The target is a CopC domain-containing protein from Alphaproteobacteria: MKVKLGAGLVTAAFLCMSAGAAFAHSFLVDASPSAKDHVAASPKLVKLRFGGGVEAAYSTIAILGADGKTIVEGAKGAPDKPRELTLDAPDLAAGKYTVKYRVLSSDGHIVEGKYEFTVDAH

The starting antibody Fv, numbered sequentially along each chain (H: heavy, L: light, target residues unprefixed): VH: QVQLVQSGAEVKKPGSSVKVSCKASGYTFTNQIINWVRQAPGQGLEYLGIILSKDDFTNYNEKFKGRVTITADKSTSTAYMELSSLRSEDTAVYYCARTKFSGGSHGAYFDVWGQGTMVTVSS VL: DVVMTQSPLSLPVTLGQPASISCRSSQSLLDSEGNTRLYWFQQRPGQSPRRLIYQASNRASGVPDRFSGSGSGTDFTLKISRVEAEDVGVYYCMQLLQAPPTFGQGTKLEIK

The predicted pose of the binder on its target:
């Protein structure tokens, strides 16, 4: 399923799940940090888990700052973690951040979305 | 009889741009990926990026982000790769190649290749 | 980036004899679904590459059975049981585990 992003749609990405639908076998199931999380310290990585197979080599995850600029971008698969993609995070100052993902499922469907999280004082 | 036919060789000056075409036939163009790869003379292969035209989905090698643009024309089943701010090290044969998805388990990656397009960058 | 290292880079072989090409990755190529994301391509002189082996060990359609792939984790091998004249060319391994896809340097197979 494609999620069209705009202000305030982060929660919808999780809910889209939304039934899963014939739309997508690889919808986002879990995230760390997750939408609206407040984390006590800068996360070492962003971890996204999907309902089905994903093509890490054709996919991206990005962390955006409050100004909307990309801080870091990439995507790696984890051999012992089914259906997960990760992105190593740099040391993030206290503040609000956006995770944006553009993921190709192994069946050829696109899963896109974004959500915000907050890093509290380190 | 799946086929990818690319545009002809080009000679370019440093600082200019080049746009290479890749016309697909024999399959449903919009629901399969076109990859772009290049090969400098006497060198190995280097990935540039992809397009899935059904969704206007692109993904680029970070090394070329900002200089490479991949597009498609669904009505002519043609993918395009444009590389800007050309330098002599961009001299290479540029290939398009398909990745086919059949649903379920996994794709057939780089299963059909175009014939290649020589791009020469010299003053 | 995942680094792919091939050896040898040049491989002269007597016609009819076996050939073996090694590919090593800087990290495991096993994905989250148990597939090994390692692929082999053949590029004959003056031609574009063609797919030879997918997922480390499966021959692509139309590839003669004298070609075989093996290996797991980080160490992979392409073997040709009896080299024929048409096998001259450069052989590349490629990983498709994570972005960007990366290739080995190539192994040039020549007939002595």
């Amino acid at each position: 399923m494609k999620v069209k992003l705009g202000a305030g749609l982060v929660t919808a990405a999780f809910l889209c799940m939304s039934a899963g639908a014939a739309f997508a076998h690889s919808f986002l199931v879990d995230a760390s940090p997750s939408a609206k999380d407040h984390v006590a310290a800068s996360p070492k990585l962003v971890k996204l888990r999907f309902g089905g197979g994903v093509e890490a080599a054709y996919s991206t995850i990005a962390i955006l700052g409050a100004d909307g600029k990309t801080i870091v971008e990439g995507a790696k698969g984890a051999p012992d973690k089914p259906r997960e993609l990760t992105l190593d995070a740099p040391d993030l100052a206290a503040g609000k951040y956006t995770v944006k993902y553009r993921v190709l499922s192994s069946d050829g469907h696109i899963v896109e979305g974004k959500y915000e999280f907050t890093v509290d004082a380190h | 009889q799946v086929q990818l036919v690319q545009s002809g060789a080009e000679v370019k000056k440093p600082g200019s741009s080049v746009k290479v075409s890749c016309k697909a036939s024999g399959y449903t163009f919009t629901n399969q990926i076109i990859n772009w790869v290049r090969q400098a003379p006497g060198q190995g292969l280097e990935y540039l990026g992809i397009i899935l035209s059904k969704d206007d989905f692109t993904n680029y090698n970070e090394k070329f982000k900002g200089r490479v643009t991949i597009t498609a024309d669904k009505s002519t089943s043609t993918a395009y790769m444009e590389l800007s701010s050309l330098r002599s090290e961009d001299t290479a044969v540029y290939y398009c190649a398909r990745t086919k998805f059949s649903g379920g388990s996994h794709g057939a990656y780089f299963d059909v290749w175009g014939q290649g397009t020589m791009v020469t960058v010299s003053s | 980036d995942v680094v792919m290292t091939q050896s040898p880079l040049s491989l002269p072989v007597t016609l009819g004899q076996p050939a073996s090409i090694s590919c090593r990755s800087s990290q495991s190529l096993l994905d989250s679904e148990g597939n090994t994301r390692l692929y082999w391509f053949q590029q004959r002189p003056g031609q574009s590459p063609r797919r030879l082996i997918y997922q480390a060990s499966n021959r692509a359609s139309g590839v003669p059975d004298r070609f075989s792939g093996s290996g797991s984790g980080t160490d992979f091998t392409l073997k040709i049981s009896r080299v024929e004249a048409e096998d001259v060319g450069v052989y590349y391994c490629m990983q498709l585990l994570q972005a960007p896809p990366t290739f080995g340097q190539g192994t040039k197979l020549e007939i002595k």

Every structure and every change in binding described here is a computed prediction, and none has been measured.

The first variant, L:p.Leu97Phe, is predicted to be neutral. In CDR-L3, the leucine only grazes the target's Ala56, Ala57 and Gly77, while the larger phenylalanine rests against Gly77 and Pro79 in a target loop. The closer contact brings no clear benefit, and the starting design remains the incumbent.

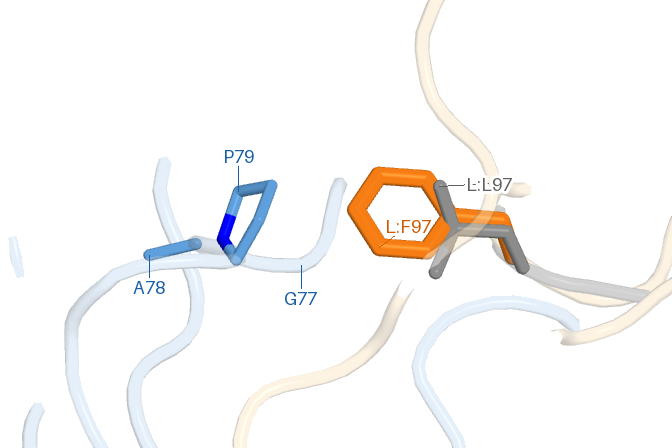
L:p.Leu97Phe, with the old side chain in gray, the new one in orange, and the target's Gly77, Ala78 and Pro79 in blue. In every panel, a dashed line is a polar contact in that particular model; the text counts only contacts that most of the models share.

Also in CDR-L3, L:p.Ala99Ser is predicted to be tolerated, without improving on the incumbent. Both side chains sit against the target's Ala57, and elsewhere H:Phe57 picks up a contact with Leu104. Serine is probably small enough to fit where alanine does. The alanine stays.

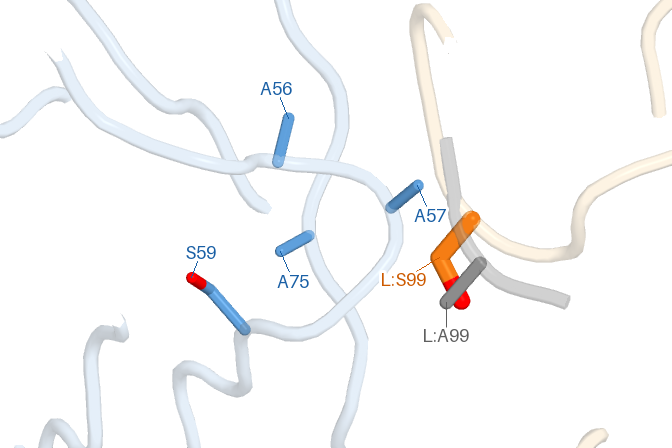
L:p.Ala99Ser beside the target's Ala56, Ala57, Ser59 and Ala75.

The CDR-H2 substitution H:p.Ile50Leu is expected to reduce affinity and is dropped. Either residue lies against the target's Tyr58, so the contacts alone do not explain the loss. These isomers branch at different carbons, and the shape of isoleucine may suit the aromatic ring better from this position.

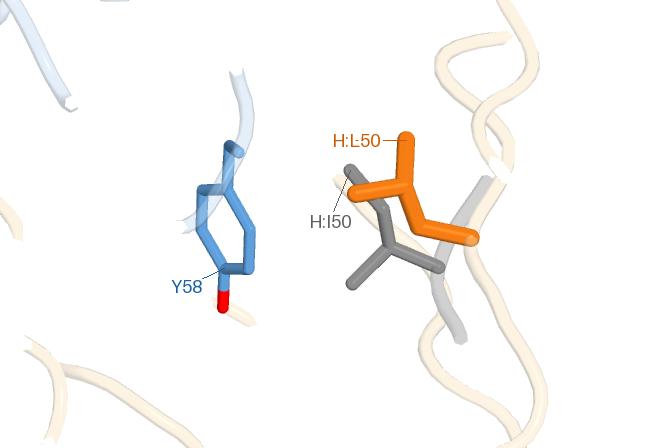
H:p.Ile50Leu next to the target's Tyr58.

In CDR-L3, L:p.Leu96Ile is expected to enhance affinity. Leucine touches the target's Ala57, whereas isoleucine meets Tyr58, and nearby L:Gln98 gains a hydrogen bond to the backbone of Gly77. A tyrosine ring offers more nonpolar surface than an alanine methyl, which may account for the gain together with the new bond. This variant becomes the incumbent.

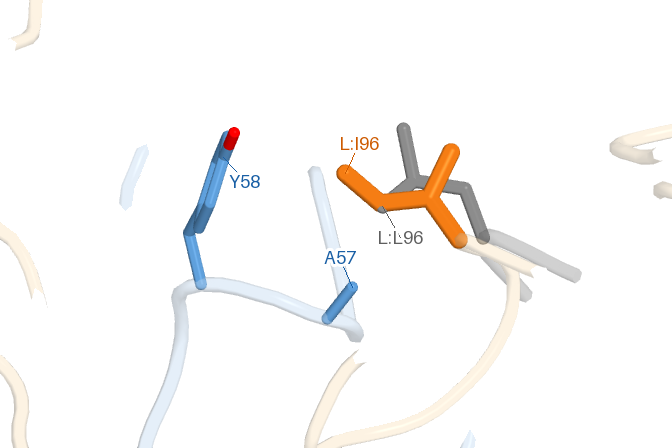
L:p.Leu96Ile with the target's Ala57 and Tyr58.

Pairing H:p.Ile50Leu with H:p.Asp56Tyr in CDR-H2 is predicted to be strongly deleterious. H:Leu50 still contacts Tyr58, but where H:Asp56 brushes the target's Arg102, the tyrosine finds no stable partner. A new hydrogen bond from H:Asn59 to the Ser59 backbone does not compensate. Removing a negative charge near arginine may add to the cost already seen for leucine, although the tyrosine is not tested alone. Neither is kept.

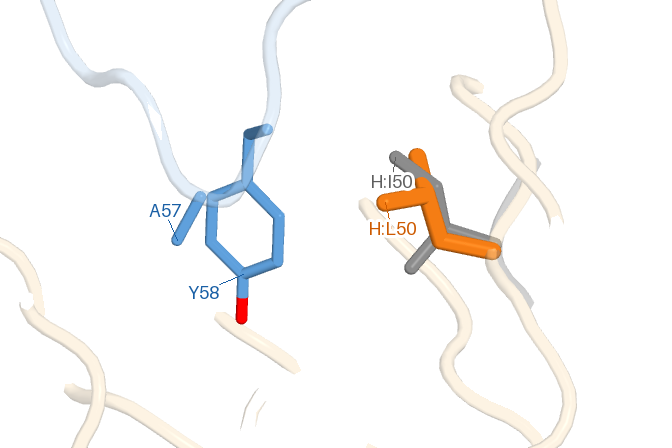
H:p.Ile50Leu near the target's Ala57 and Tyr58, with the old binder laid onto the new pose.

H:p.Asn59Gly, in the same loop, is predicted to be damaging. The asparagine lies against the target's Tyr58 and hydrogen-bonds to both its backbone and Thr60. Glycine has no side chain and keeps none of these contacts, which suggests that the amide is a useful polar anchor. The incumbent stands.

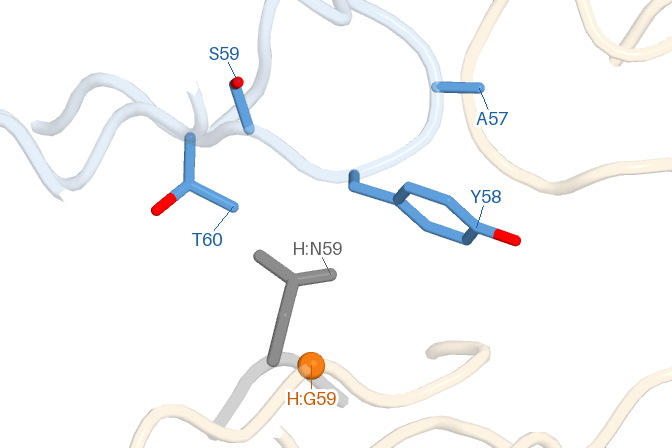
H:p.Asn59Gly facing the target's Ala57, Tyr58, Ser59 and Thr60.

With L:p.Pro101Met in CDR-L3, affinity is expected to stay about the same. Proline contacts the target's Ala57, and methionine reaches Tyr58 as well. H:His106 gains a hydrogen bond to Glu55 and H:Tyr109 settles against that glutamate, but H:Asn59 and L:Ile96 lose their packing against Tyr58. Gains and losses appear to cancel, and proline is retained.

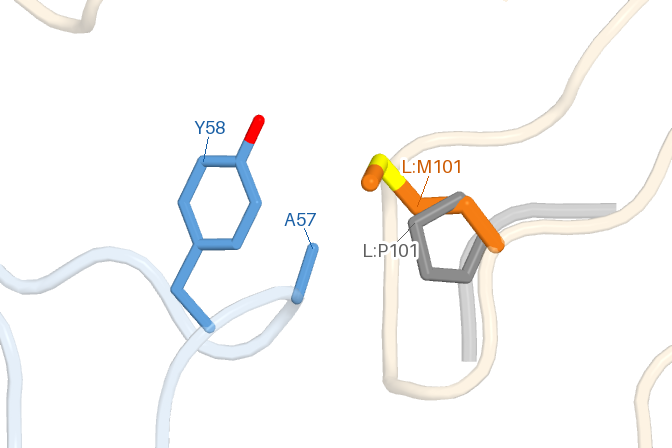
L:p.Pro101Met alongside the target's Ala57 and Tyr58.

The variant H:p.Asn59Tyr is expected to reduce affinity sharply and is set aside. The complex cannot be modelled reliably, so the tyrosine's contacts are unknown. A bulky ring probably cannot reproduce the asparagine's hydrogen bonds to Thr60 and the Tyr58 backbone. Taken with the glycine result, this suggests that both size and polar geometry matter here.

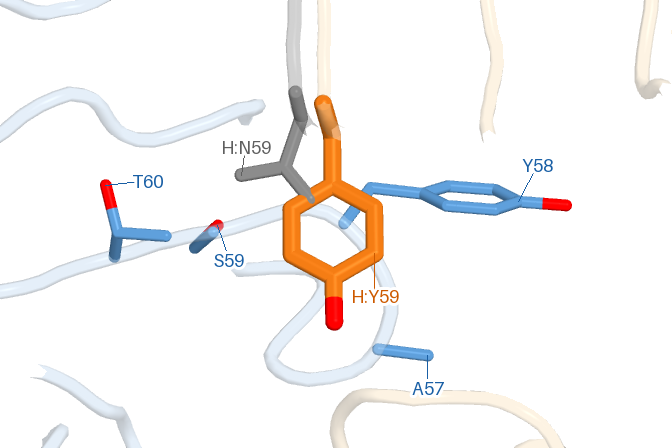
H:p.Asn59Tyr with the target's Ala57, Tyr58, Ser59 and Thr60.

Together, L:p.Ala99Leu and L:p.Pro101Phe are predicted to be severely damaging. In the incumbent, both compact CDR-L3 residues rest on the target's Ala57, but with the larger pair no trustworthy binding arrangement emerges. Crowding around Ala57 is a plausible cause, though the blame cannot be divided between the substitutions. Both are discarded.

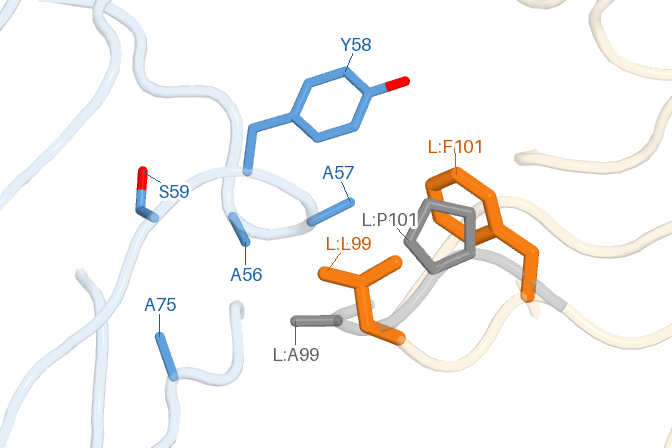
L:p.Ala99Leu and L:p.Pro101Phe with the target's Ala56, Ala57, Tyr58, Ser59 and Ala75.

In CDR-H2, H:p.Lys54Val is predicted to be highly deleterious. Neither residue holds a persistent contact with the target in this comparison, so the contacts leave the result unexplained. Exchanging a flexible, charged side chain for a β-branched, nonpolar one might alter the loop's shape or electrostatics. Lysine stays.

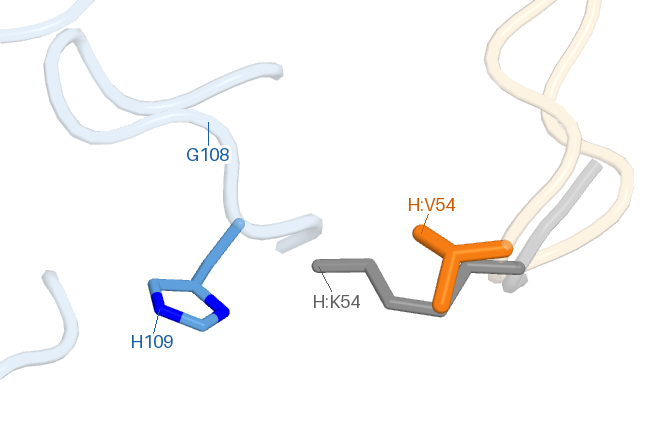
H:p.Lys54Val and the target's Gly108 and His109.

The combination of H:p.Gly107Pro in CDR-H3 and L:p.Arg37Lys in CDR-L1 is predicted to be advantageous. Glycine has no lasting target contact, whereas proline leans on Glu55 and Ser106. Lysine preserves the arginine's salt bridge to Glu55. Elsewhere, H:Phe101 gains packing against Asp107, as does H:Tyr109 against Glu55. Proline may add surface while stiffening the loop, but neither substitution can be credited separately. Both pass into the new incumbent.

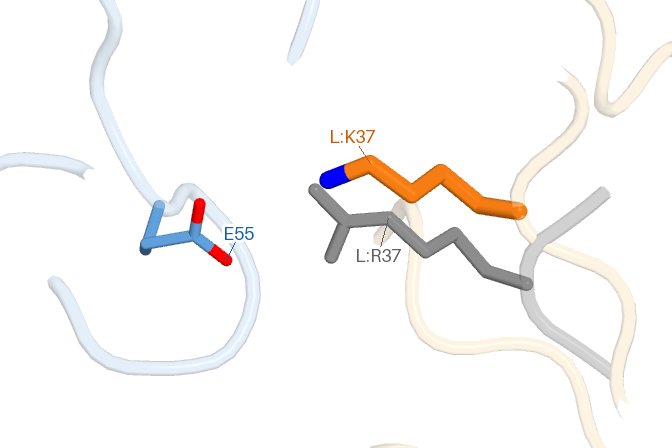
L:p.Arg37Lys opposite the target's Glu55.

Within CDR-H3, H:p.Thr99Leu plus H:p.Pro107Gln is expected to reduce affinity greatly. The incumbent's threonine hydrogen-bonds to the target's Tyr58, and its proline contacts Glu55 and Ser106. The variant cannot be placed on the target with any certainty. Leucine lacks the hydroxyl and glutamine lacks the constraining ring, so either or both could be responsible. The incumbent is unchanged.

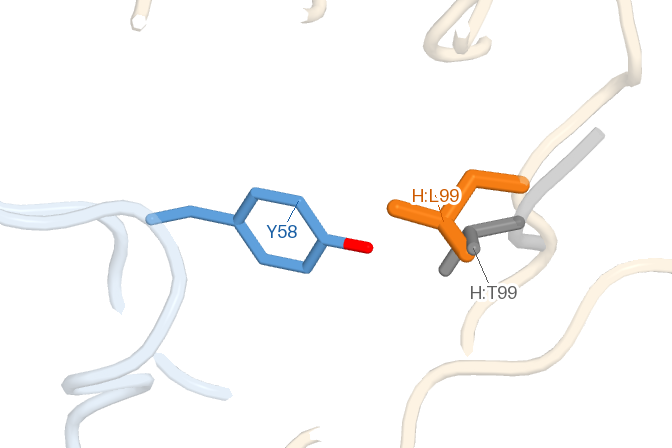
H:p.Thr99Leu with the target's Tyr58.

L:p.Ala99Ile is predicted to be deleterious. Isoleucine keeps the contact with the target's Ala57, extends to Gly74 and Ala75, and forms main-chain hydrogen bonds with Ala56 and Ala75. H:Thr99 also gains packing against Tyr58. However, H:Tyr47 and H:Asn59 lose theirs, and H:Phe57 parts from Leu104. The extra bulk seems to buy local contacts at the expense of the heavy chain's fit, so alanine remains.

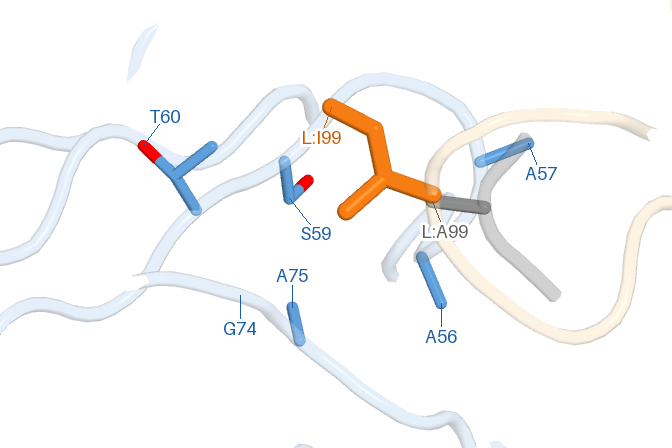
L:p.Ala99Ile among the target's Ala56, Ala57, Gly74 and Ala75.

A variant carrying H:p.Asp55Met in CDR-H2 and L:p.Ser32Ile in CDR-L1 is expected to reduce affinity. Methionine touches the target's Ile110 just as aspartate does, while isoleucine trades the serine's contact with Pro82 for one with Asp80. A nonpolar side chain beside a carboxylate may be a poor match, but the two effects are not separated. Neither substitution is carried forward.

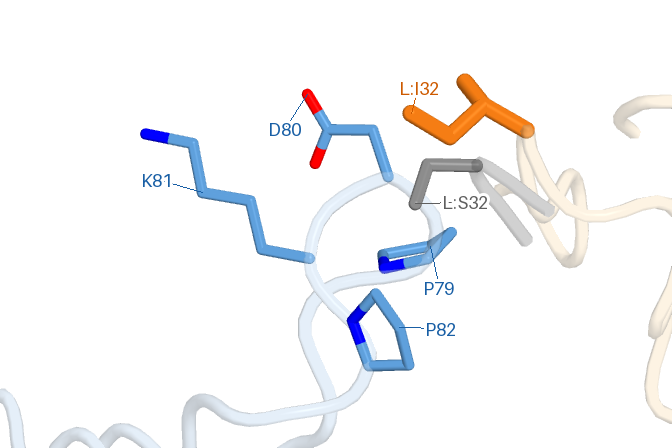
L:p.Ser32Ile by the target's Pro79, Asp80, Lys81 and Pro82.

Made on the current incumbent, L:p.Leu97Phe is predicted to be beneficial and is adopted. Leucine only skims the target's Ala56, Ala57 and Pro79, whereas phenylalanine settles against Pro79, and aromatic rings often pair well with proline. The same substitution is predicted to be neutral in the starting design. The substitutions accepted since then may position the ring better, so a neutral result need not hold in a new background.

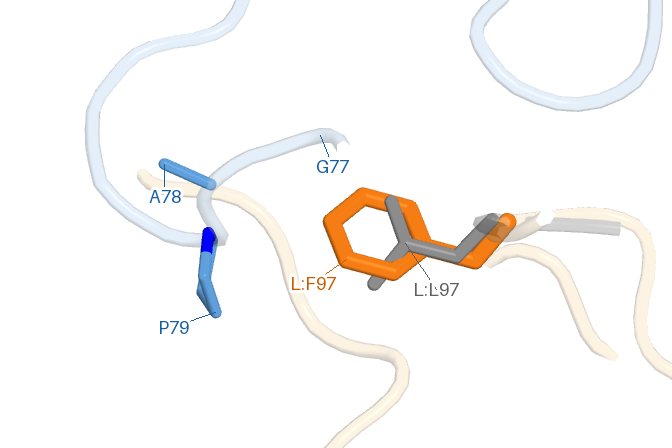
L:p.Leu97Phe beside the target's Gly77, Ala78 and Pro79.

H:p.Asn35Ile in CDR-H1, combined with L:p.Phe97Thr, is predicted to be very damaging. The asparagine's hydrogen bond to the target's Tyr58 gives way to a glancing contact, and threonine loses Pro79 and scarcely reaches Ala56. H:Tyr109 also loses its packing against Glu55, although the H:Thr58 backbone gains a hydrogen bond to Arg102. Each substitution removes a plausibly useful interaction, and the pair is rejected.

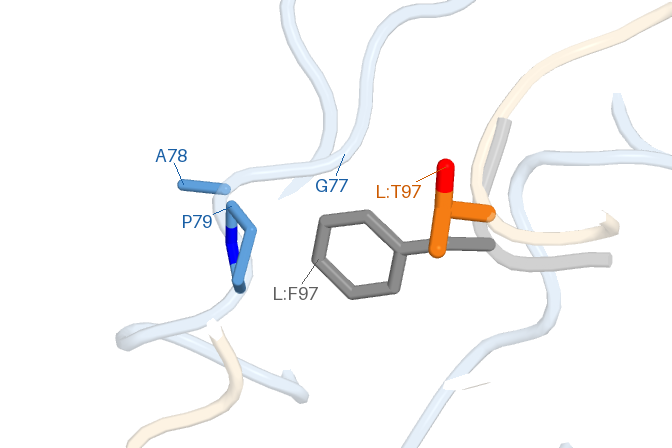
L:p.Phe97Thr with the target's Gly77, Ala78 and Pro79.

In CDR-L3, L:p.Pro101Trp is expected to reduce affinity markedly. Like methionine, tryptophan contacts Tyr58 as well as Ala57, but here the antibody shifts on the target. H:Asn35 loses its hydrogen bond to Tyr58, and H:Asp55 and H:Phe57 leave Ile110. In exchange, H:Leu52 meets Leu104, and H:Asp55 forms a salt bridge with Arg102 while approaching the like-charged Glu112. The site probably accommodates a flexible chain more easily than a large, rigid ring. Proline is kept.

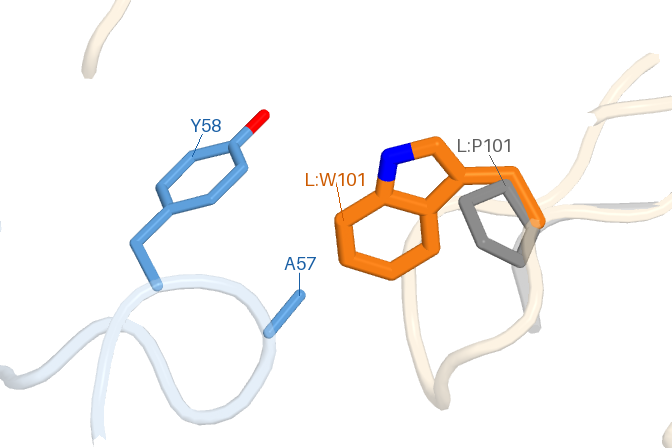
L:p.Pro101Trp near the target's Ala57 and Tyr58, with the old binder superimposed on the new pose.

The best design overall carries H:p.Gly107Pro, L:p.Arg37Lys, L:p.Leu96Ile and L:p.Leu97Phe. Together they are expected to enhance affinity greatly over the starting design, though the interface is modelled with only moderate confidence.

Its sequence is: VH: QVQLVQSGAEVKKPGSSVKVSCKASGYTFTNQIINWVRQAPGQGLEYLGIILSKDDFTNYNEKFKGRVTITADKSTSTAYMELSSLRSEDTAVYYCARTKFSGGSHPAYFDVWGQGTMVTVSS VL: DVVMTQSPLSLPVTLGQPASISCRSSQSLLDSEGNTKLYWFQQRPGQSPRRLIYQASNRASGVPDRFSGSGSGTDFTLKISRVEAEDVGVYYCMQIFQAPPTFGQGTKLEIK

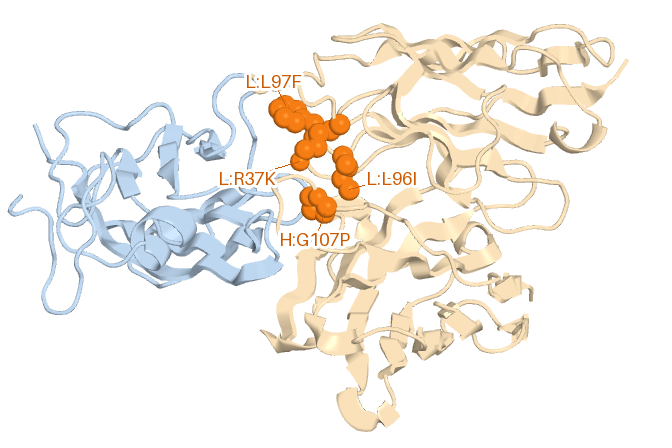
The whole final complex, with the target in pale blue, the binder in pale orange, and the side chains that differ from the start as orange spheres.

Against this target, the predictions favor a binder that surrounds Tyr58 with well-fitted polar and nonpolar groups. H:Asn35 and H:Thr99 hydrogen-bond to it, H:Asn59 engages its backbone and Thr60, and H:Ile33, H:Tyr47, H:Ile50 and L:Ile96 supply the packing. The clearest preferences, from single substitutions, are for asparagine at H:59 and for isoleucine over leucine at H:50 and L:96. Support for H:Asn35 and H:Thr99 is less direct, since they change only in paired variants.

Around this center, the favored design meets Glu55 with a positive charge at L:37, a hydrogen bond from H:Tyr109 and packing from H:Pro107. Aromatic rings cover the flanks: H:Phe57 lies on the strand residues Arg102, Leu104 and Ile110, H:Phe101 on Leu104 and the loop from Ser106 to Gly108, and L:Phe97 on Pro79, where its predicted benefit depends on the background. H:Lys54 is also worth keeping. It hydrogen-bonds to the Gly108 backbone in the final model, although that bond is not evident in the comparison with valine.

Next to Ala57, the predictions favor modest size, with alanine or serine at L:99 and proline or flexible methionine at L:101. They argue against bulky branched residues at L:99, large rings at L:101, and removal of the polar partners of Tyr58. Above all, they disfavor adding local contacts at the cost of the wider fit around Tyr58 and the target's strands.